Nanobody design against a Nocardia chagasin-domain protein

The nanobody covers a surface made mostly of β-strands, with short stretches of loop, near the N-terminal end of its target. Hydrophobic and acidic side chains lie close together there, alongside exposed backbone. The target is a proteinase inhibitor I42 chagasin domain-containing protein from Nocardia, and the sequence used may be just one domain of it.

Target sequence: MVRMTLTATVGEVFEIDLKSTPTTGYRWQPTDLPAGIELTESTFTPIPDAEPGDGGTQHFRLRGTTRGHYTIEFRLERSWNNEAVDTHTTDIDIT

Starting nanobody (VHH): QVQLQESGGGLEQAGDSLRLSCAASGLPISRYSMGWFRQAPGKEREFVAYIGSSGSLLYYTNSVKGRFTISRDNAKNTVYLQMNSLKPEDTAVYYCARLLFLTGAEEPSDWDYWGQGTQVTVSS

The predicted pose of the binder on its target:
């Protein structure tokens, strides 16, 4: 599979949605957002038809303020001690 | 009870255009990212295009970039794939799908609902 590079328009809000299991205490956090990318909001919703313990989705709303190519990194961390167990990267062109 | 239904497939000649539709029923898609996949006979299912819930976040696989356009109409609960400059290599069953998570969007487990597919055949 070829690694995806996503495209978004400068100034427009876009969403990155990541699976989250908050009952384990781990949450995704953006790591060192590049200059030119802003986080405008983050929210959480349970997955539709979720079984007990399934968790849900963390919704990250972001905006590119400067055209360019960026890599956005998230780490899955335990909130009280910043223990990290996973990473997610999204490559994005802001045009 | 959730259904995605593709339509608009058919037999075309190389160089022609075709628009596929994917209508959702029993499921609001307005808060979800959507995608198109295709599967040629004897081949693995291939990711084609992606559109974020707001319509801003886009992706196209290299072989269709510049020829295909994904779009959405959230009021009609529908996603489209405009296919221009068709090539015989575009011959496949095209599937619409709803993204559950963005983590590795090309992974089948990241997609929770799939359409039944519409056949596109392009002759030279």
């Amino acid at each position: 599979m070829v690694r995806m590079t996503l495209t978004a328009t400068v100034g427009e809000v876009f969403e990155i949605d990541l699976k989250s299991t908050p009952t384990t205490g781990y949450r995704w956090q953006p790591t060192d957002l590049p200059a030119g990318i802003e986080l405008t909001e983050s929210t959480f919703t349970p997955i539709p038809d979720a079984e007990p313990g399934d968790g849900g989705t963390q919704h990250f709303r972001l905006r590119g303020t400067t055209r360019g190519h960026y890599t956005i990194e998230f780490r899955l961390e335990r909130s009280w001690n910043n223990e990290a167990v996973d990473t997610h990267t999204t490559d994005i062109d802001i045009t | 009870q959730v259904q995605l239904q593709e339509s608009g497939g058919g037999l075309e000649q190389a160089g022609d255009s075709l628009r596929l539709s994917c209508a959702a029923s029993g499921l609001p898609i307005s808060r979800y990212s959507m995608g198109w996949f295709r599967q040629a006979p004897g081949k693995e299912r291939e990711f084609v295009a992606y559109i974020g819930s707001s319509g801003s976040l886009l992706y196209y696989t290299n072989s269709v970039k510049g020829r295909f356009t994904i779009s959405r109409d959230n009021a009609k609960n529908t996603v489209y794939l405009q296919m221009n400059s068709l090539k015989p290599e575009d011959t496949a069953v095209y599937y619409c799908a709803r993204l559950l998570f963005l983590t590795g969007a090309e992974e089948p487990s990241d997609w929770d609902y799939w359409g039944q597919g519409t056949q596109v055949t392009v002759s030279s």

Residues are numbered sequentially along each chain, not by an antibody scheme. Nothing here is measured: the structures are computed, and every statement about binding is inferred from them. Each trial is made on the current lead, the best design so far, and compared with it.

Trial 1. L58M/Y59F/L102F changes the starting design in two loops. In CDR2, Leu58 pairs its backbone with target Thr7, and Tyr59 rests on target Met4 and Leu6. In CDR3, Leu102 lies against target Leu6 and Ile16 and hydrogen-bonds, backbone to backbone, with Asp17. Predicted affinity decreases sharply, and the starting design stays the lead. The variant cannot be placed reliably on the target. A phenyl ring may be too bulky for the space Leu102 fills, but any of the three changes could be responsible.

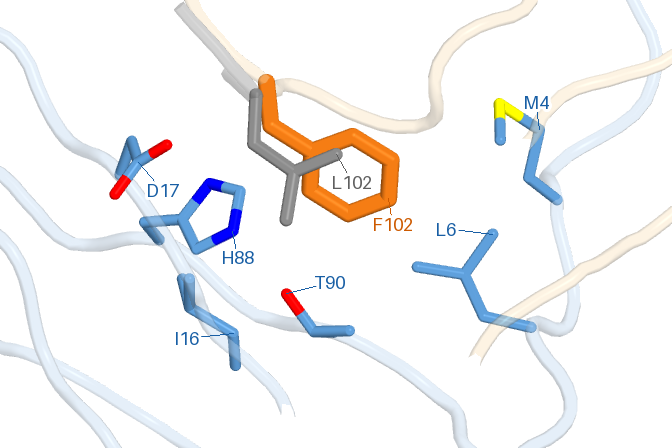
L102F near target Leu6, Ile16 and Asp17, with the variant laid onto the earlier pose, the old side chain in gray, the new one in orange and target residues in blue. Each close-up shows one of several predicted models, with close polar atoms joined by dashes; the description keeps to bonds found in a majority of the models.

Trial 2. S56T adds a methyl group to a CDR2 serine that hydrogen-bonds to target Glu12. Predicted affinity is essentially unchanged, so the change is not kept. Thr56 leans against Glu12 and hydrogen-bonds to the backbone of target Val13 instead. Both residues carry a hydroxyl, and one polar contact seems to substitute for the other.

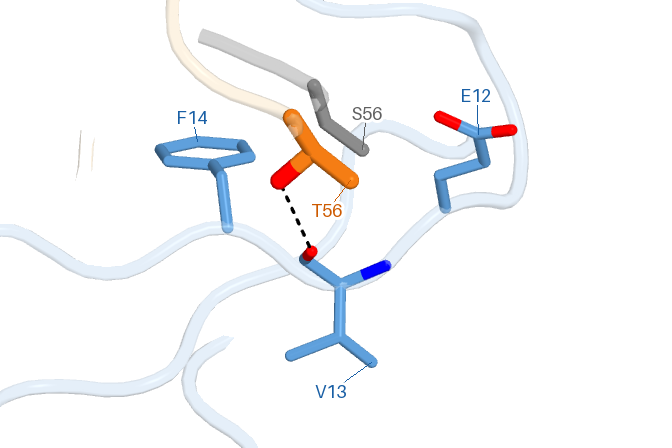
S56T beside target Glu12, Val13 and Phe14.

Trial 3. S53F/L57I/Y59L falls entirely within CDR2. Ser53 hydrogen-bonds to target Glu15, Leu57 sits among target Leu6, Phe14 and Ile92, and Tyr59 covers Met4 and Leu6. The set is predicted to impair binding severely and is dropped. No dependable binding arrangement emerges. Phenylalanine cannot make the serine's hydrogen bond, and the other two changes reshape hydrophobic contacts, so there are several plausible causes.

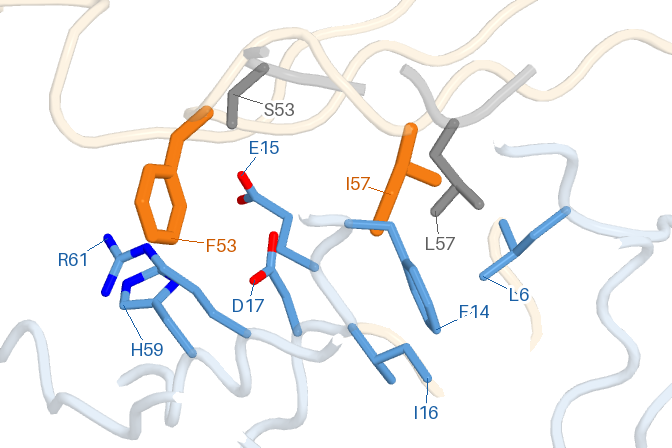
L57I and S53F with target Leu6, Phe14, Glu15 and Asp17.

Trial 4. Y32F removes the hydroxyl from a CDR1 tyrosine that only grazes target Pro48. Predicted binding stays about level, and Tyr32 remains. Phe32 has no consistent contact with the target, and the nanobody's Glu106 loses its contact with target Met4. Both contacts appear dispensable.

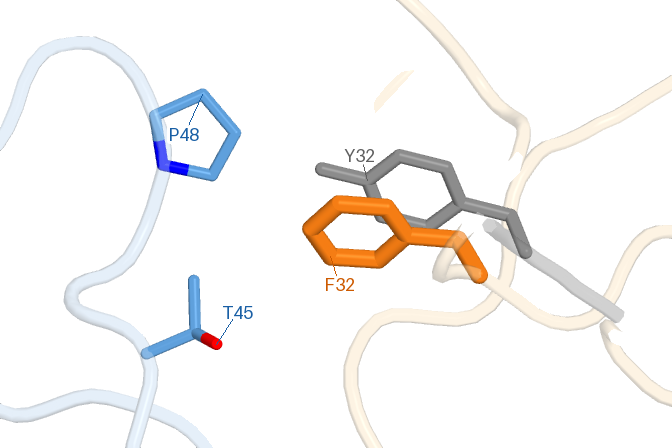
Y32F near target Thr45 and Pro48.

Trial 5. L57K puts a lysine in place of the CDR2 leucine that nestles against target Leu6, Phe14 and Ile92. On its own, this change causes a large decrease in predicted affinity, and it is discarded. The modelled complex is too uncertain to show new contacts. The likely problem is that a charged amine gives up water to enter a hydrophobic patch and finds nothing there to pair with.

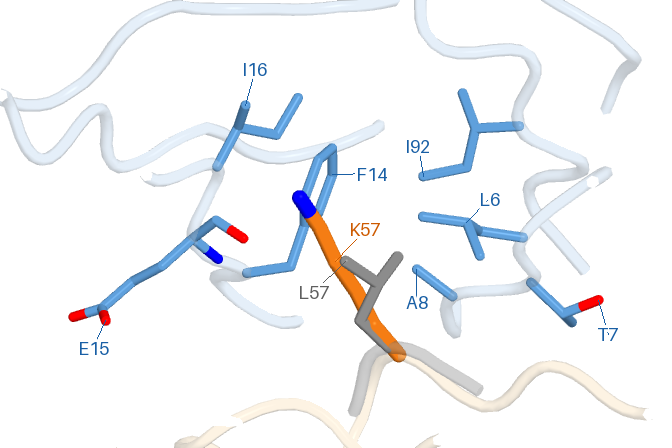
L57K near target Leu6, Phe14 and Ile92, with the variant laid onto the earlier pose.

Trial 6. Y50E replaces a CDR2 tyrosine, in light contact with target Leu6, with glutamate. The change is predicted to impair binding greatly, leaving the current lead in place. The variant has no well-defined position on the target. Such a faint original contact does not explain the size of the loss. The ring may support neighboring nanobody residues, or a carboxylate may be costly so near the target's hydrophobic side chains.

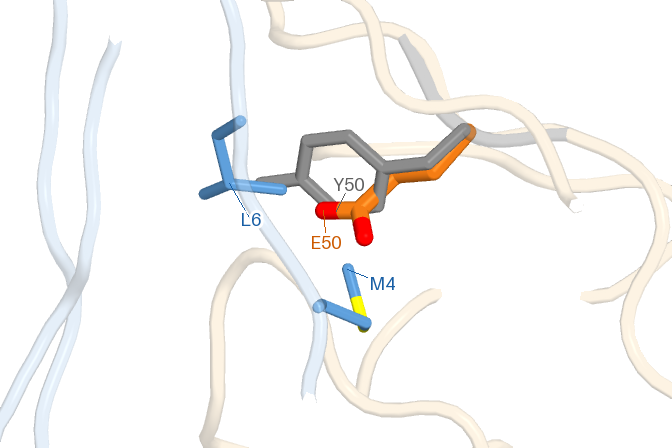
L6 and M4 of the target beside Y50E, with the variant laid onto the earlier pose.

Trial 7. A105I enlarges a CDR3 alanine that touches target Met4. Predicted affinity increases substantially, and the variant becomes the current lead. Ile105 keeps the Met4 contact and also reaches target Leu6. Elsewhere, the nanobody's Tyr59 gains contact with target Thr5, while framework Phe47 loses its contact with Met4. The larger aliphatic side chain probably fills space that alanine leaves open, burying more hydrophobic surface.

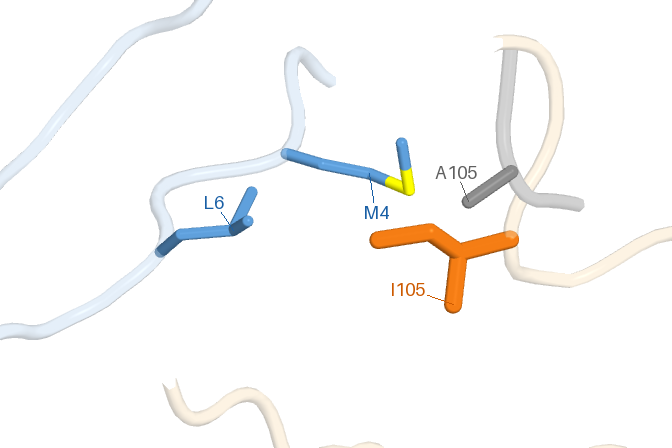
A105I beside target Met4 and Leu6.

Trial 8. L100R introduces arginine at a CDR3 position where leucine just brushes target Asp17. A steep decrease in predicted affinity follows, and Leu100 stays. No trustworthy complex is obtained, so there is no evidence of a salt bridge to the aspartate. The target contacts do not account for the loss, and the leucine may instead help hold CDR3 in shape.

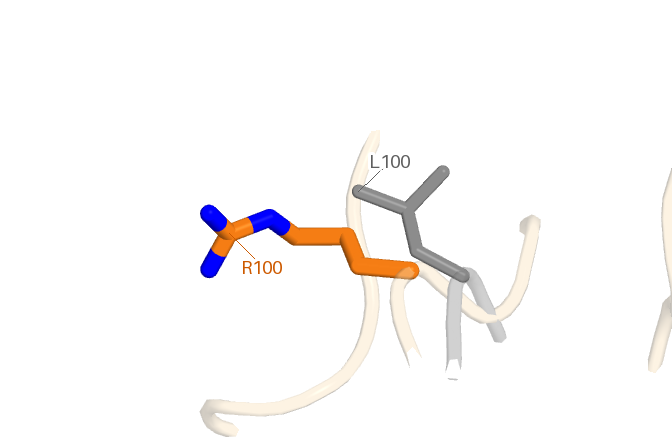
L100R, with no target residue close enough to be drawn.

Trial 9. S53I/L58F/I105V alters the serine bonded to target Glu15, the leucine whose backbone pairs with target Thr7, and the new isoleucine on target Met4 and Leu6. Together they are predicted to impair binding heavily, and none is retained. The variant's placement is unreliable. As in trial 3, position 53 loses its hydroxyl, though the shorter valine at 105 or the ring at 58 could also contribute.

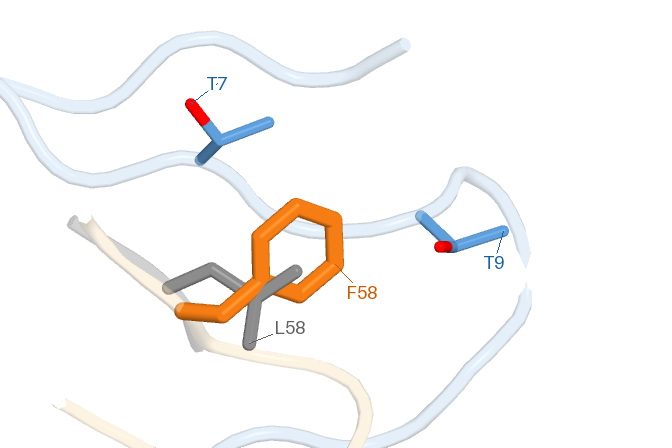
L58F near target Thr7 and Thr9.

Trial 10. L58Y/Y59G/F101R changes the Thr7-paired Leu58 along with two aromatic residues. In the current lead, Tyr59 lies over target Met4, Thr5 and Leu6, and Phe101 of CDR3 rests on target Leu18, Lys19 and Thr57. Predicted affinity decreases, and the set is not adopted. Tyr58 preserves the backbone pairing and adds packing on Thr7, but Gly59 scarcely meets the target and Arg101 has no lasting contact. The nanobody's Phe47 and Phe50-position tyrosine settle against target Met4 and Leu6 respectively, while Ser54 and Leu102 lose their hydrogen bonds to the backbone of target Val13 and Asp17. Removing both rings probably loosens the interface, though their shares cannot be separated.

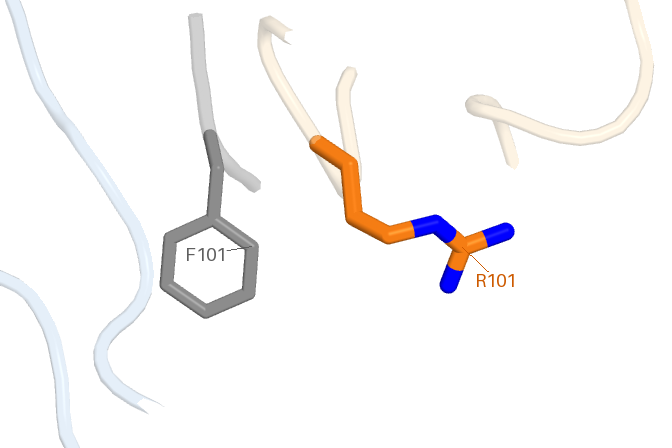
F101R, with the old binder laid onto the new pose and no target residue close enough to be drawn.

Trial 11. S53V changes only the CDR2 serine that hydrogen-bonds to target Glu15. Valine here is predicted to impair binding strongly, so the serine is kept. Val53 presses against Glu15 without a hydrogen bond, and a new contact between the nanobody's Thr103 and target His88 does not compensate. Covering a carboxylate while removing its polar partner is the likely cost, which also fits the results with phenylalanine and isoleucine at this position.

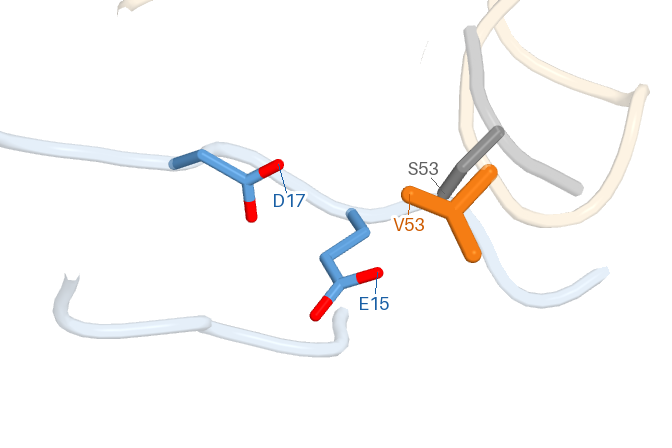
S53V beside target Glu15 and Asp17.

Trial 12. F101Q exchanges the CDR3 ring on target Leu18, Lys19 and Thr57 for a polar amide. Predicted affinity decreases by a wide margin, and the current lead stands. The variant finds no convincing position on the target. Glutamine probably cannot replace the broad, flat surface that a ring offers to the leucine and to the aliphatic part of the lysine.

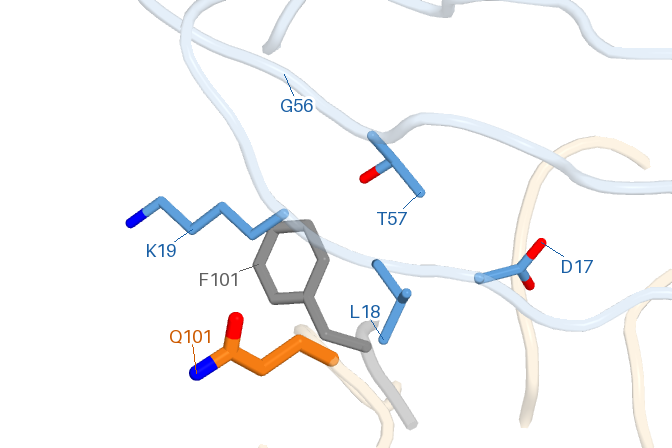
F101Q near target Leu18, Lys19 and Thr57.

Trial 13. Y50F/L58K/F101Y changes the tyrosine that skims target Leu6, the leucine paired with the backbone of Thr7, and the ring on Leu18, Lys19 and Thr57. The combination is predicted to improve binding, and all three changes pass into the current lead. Each new residue keeps its predecessor's contacts, so these do not explain the gain, and no single change can be credited. Positions 50 and 101 both remain aromatic. Lysine is probably accommodated at 58 because that contact runs through the backbone, unlike the side-chain packing at neighboring 57.

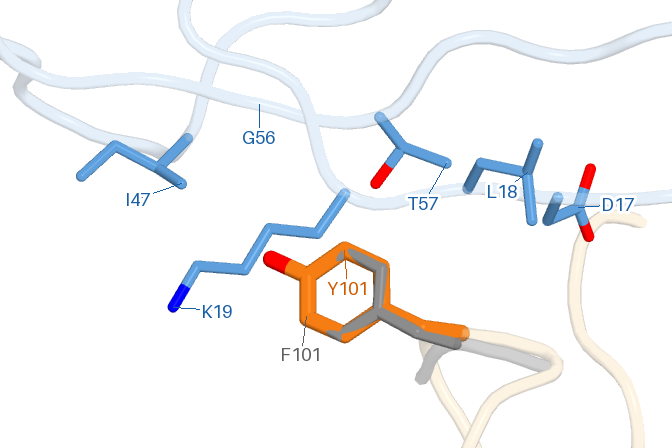
F101Y with target Leu18, Lys19 and Thr57.

Trial 14. S54Y/Y59H/Y101D replaces Ser54, which hydrogen-bonds to the backbone of target Val13, along with the tyrosines on target Met4, Thr5 and Leu6 and on Leu18, Lys19 and Thr57. The result is a large decrease in predicted affinity, and the set is rejected. Tyr54 lies against target Val13, Glu15 and Arg61 and hydrogen-bonds to Arg61. His59 still covers Met4 and Leu6 and bonds to the Thr5 backbone, whereas Asp101 touches only Lys19. The nanobody's Thr103 reaches target His88, but Ser56 loses its bond to target Glu12. Losing the ring at 101 is a plausible cause given trial 12, as is disturbing the serines' hydrogen bonds.

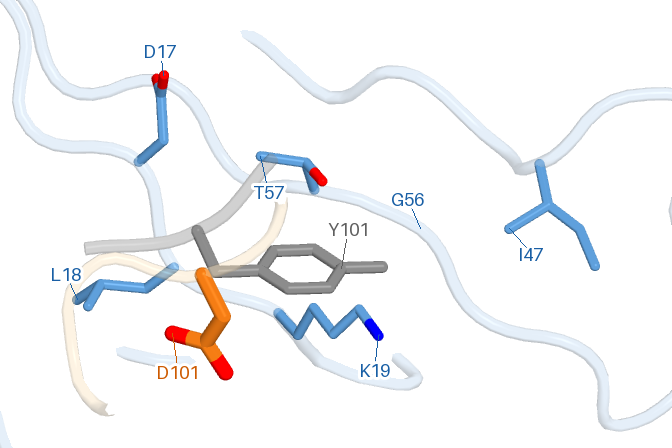
Y101D near target Leu18, Lys19 and Thr57.

Trial 15. I105L swaps the CDR3 isoleucine, which in the current lead packs against target Met4, for its isomer. There is no appreciable change in predicted affinity, and Ile105 is retained. Leu105 meets Met4 as well, suggesting that hydrophobic bulk matters more here than the exact branching.

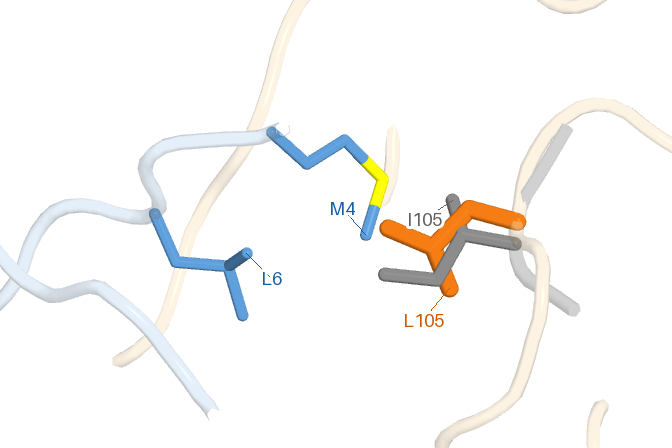
I105L beside target Met4 and Leu6.

Trial 16. S56L/L57Y/K58L rewrites consecutive CDR2 residues. Ser56 hydrogen-bonds to target Glu12 and the Thr9 backbone, Leu57 fits against Leu6, Phe14 and Ile92, and Lys58 pairs with Thr7. The changes are predicted to impair binding badly and are not carried forward. No reliable complex is modelled. Earlier leads accommodate leucine at 58, so the missing hydroxyl at 56 and the bulky ring at 57 are the likelier causes.

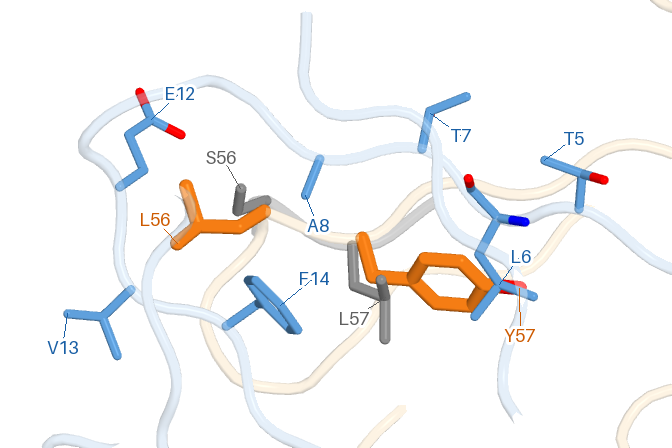
L57Y and S56L near target Leu6, Glu12 and Phe14, with the variant laid onto the earlier pose.

Trial 17. D110E lengthens an acidic CDR3 residue that has no persistent contact with the target. Predicted affinity increases, making this variant the current lead. Glu110 also stays clear of the target, so direct contacts do not explain the gain. An effect on the loop's conformation is possible.

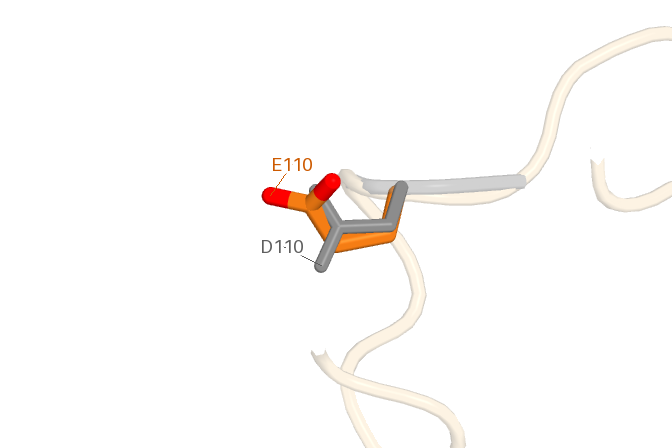
D110E, with no target residue close enough to be drawn.

The best design overall is that of trial 17, which carries Y50F/L58K/F101Y/A105I/D110E. Its interface is modelled with confidence, and its predicted affinity is much higher than that of the starting nanobody.

Final sequence: QVQLQESGGGLEQAGDSLRLSCAASGLPISRYSMGWFRQAPGKEREFVAFIGSSGSLKYYTNSVKGRFTISRDNAKNTVYLQMNSLKPEDTAVYYCARLLYLTGIEEPSEWDYWGQGTQVTVSS

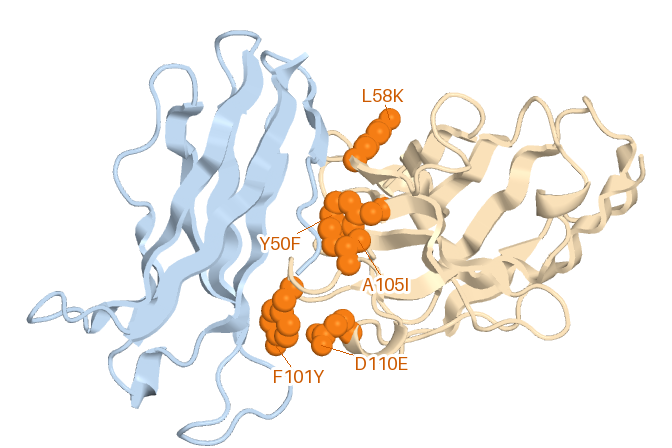
The whole final complex, with the target in pale blue, the nanobody in pale orange and the side chains that differ from the start as orange spheres.

Against this target, the predictions favor hydrophobic cover for the patch formed by Met4, Leu6, Phe14, Ile16 and Ile92. The nanobody supplies it with Leu57, Tyr59, Leu102 and an isoleucine or leucine at 105, although Tyr59 and Leu102 are never varied alone. They also favor an aromatic ring at 101, against target Leu18, Lys19 and Thr57, and another at 50.

The polar part of the site suits small hydroxyl-bearing residues: Ser53 for target Glu15, Ser54 for the Val13 backbone, and serine or threonine at 56 near Glu12. Backbone hydrogen bonds join nanobody position 58 to target Thr7 and Leu102 to Asp17, and position 58 accepts either leucine or lysine. Glutamate is preferred to aspartate at 110, for reasons the contacts do not show. The predictions argue against a hydrophobic residue at 53, a non-aromatic polar residue at 101, and charged replacements at 50, 57 or 100, even where the original residue hardly meets the target.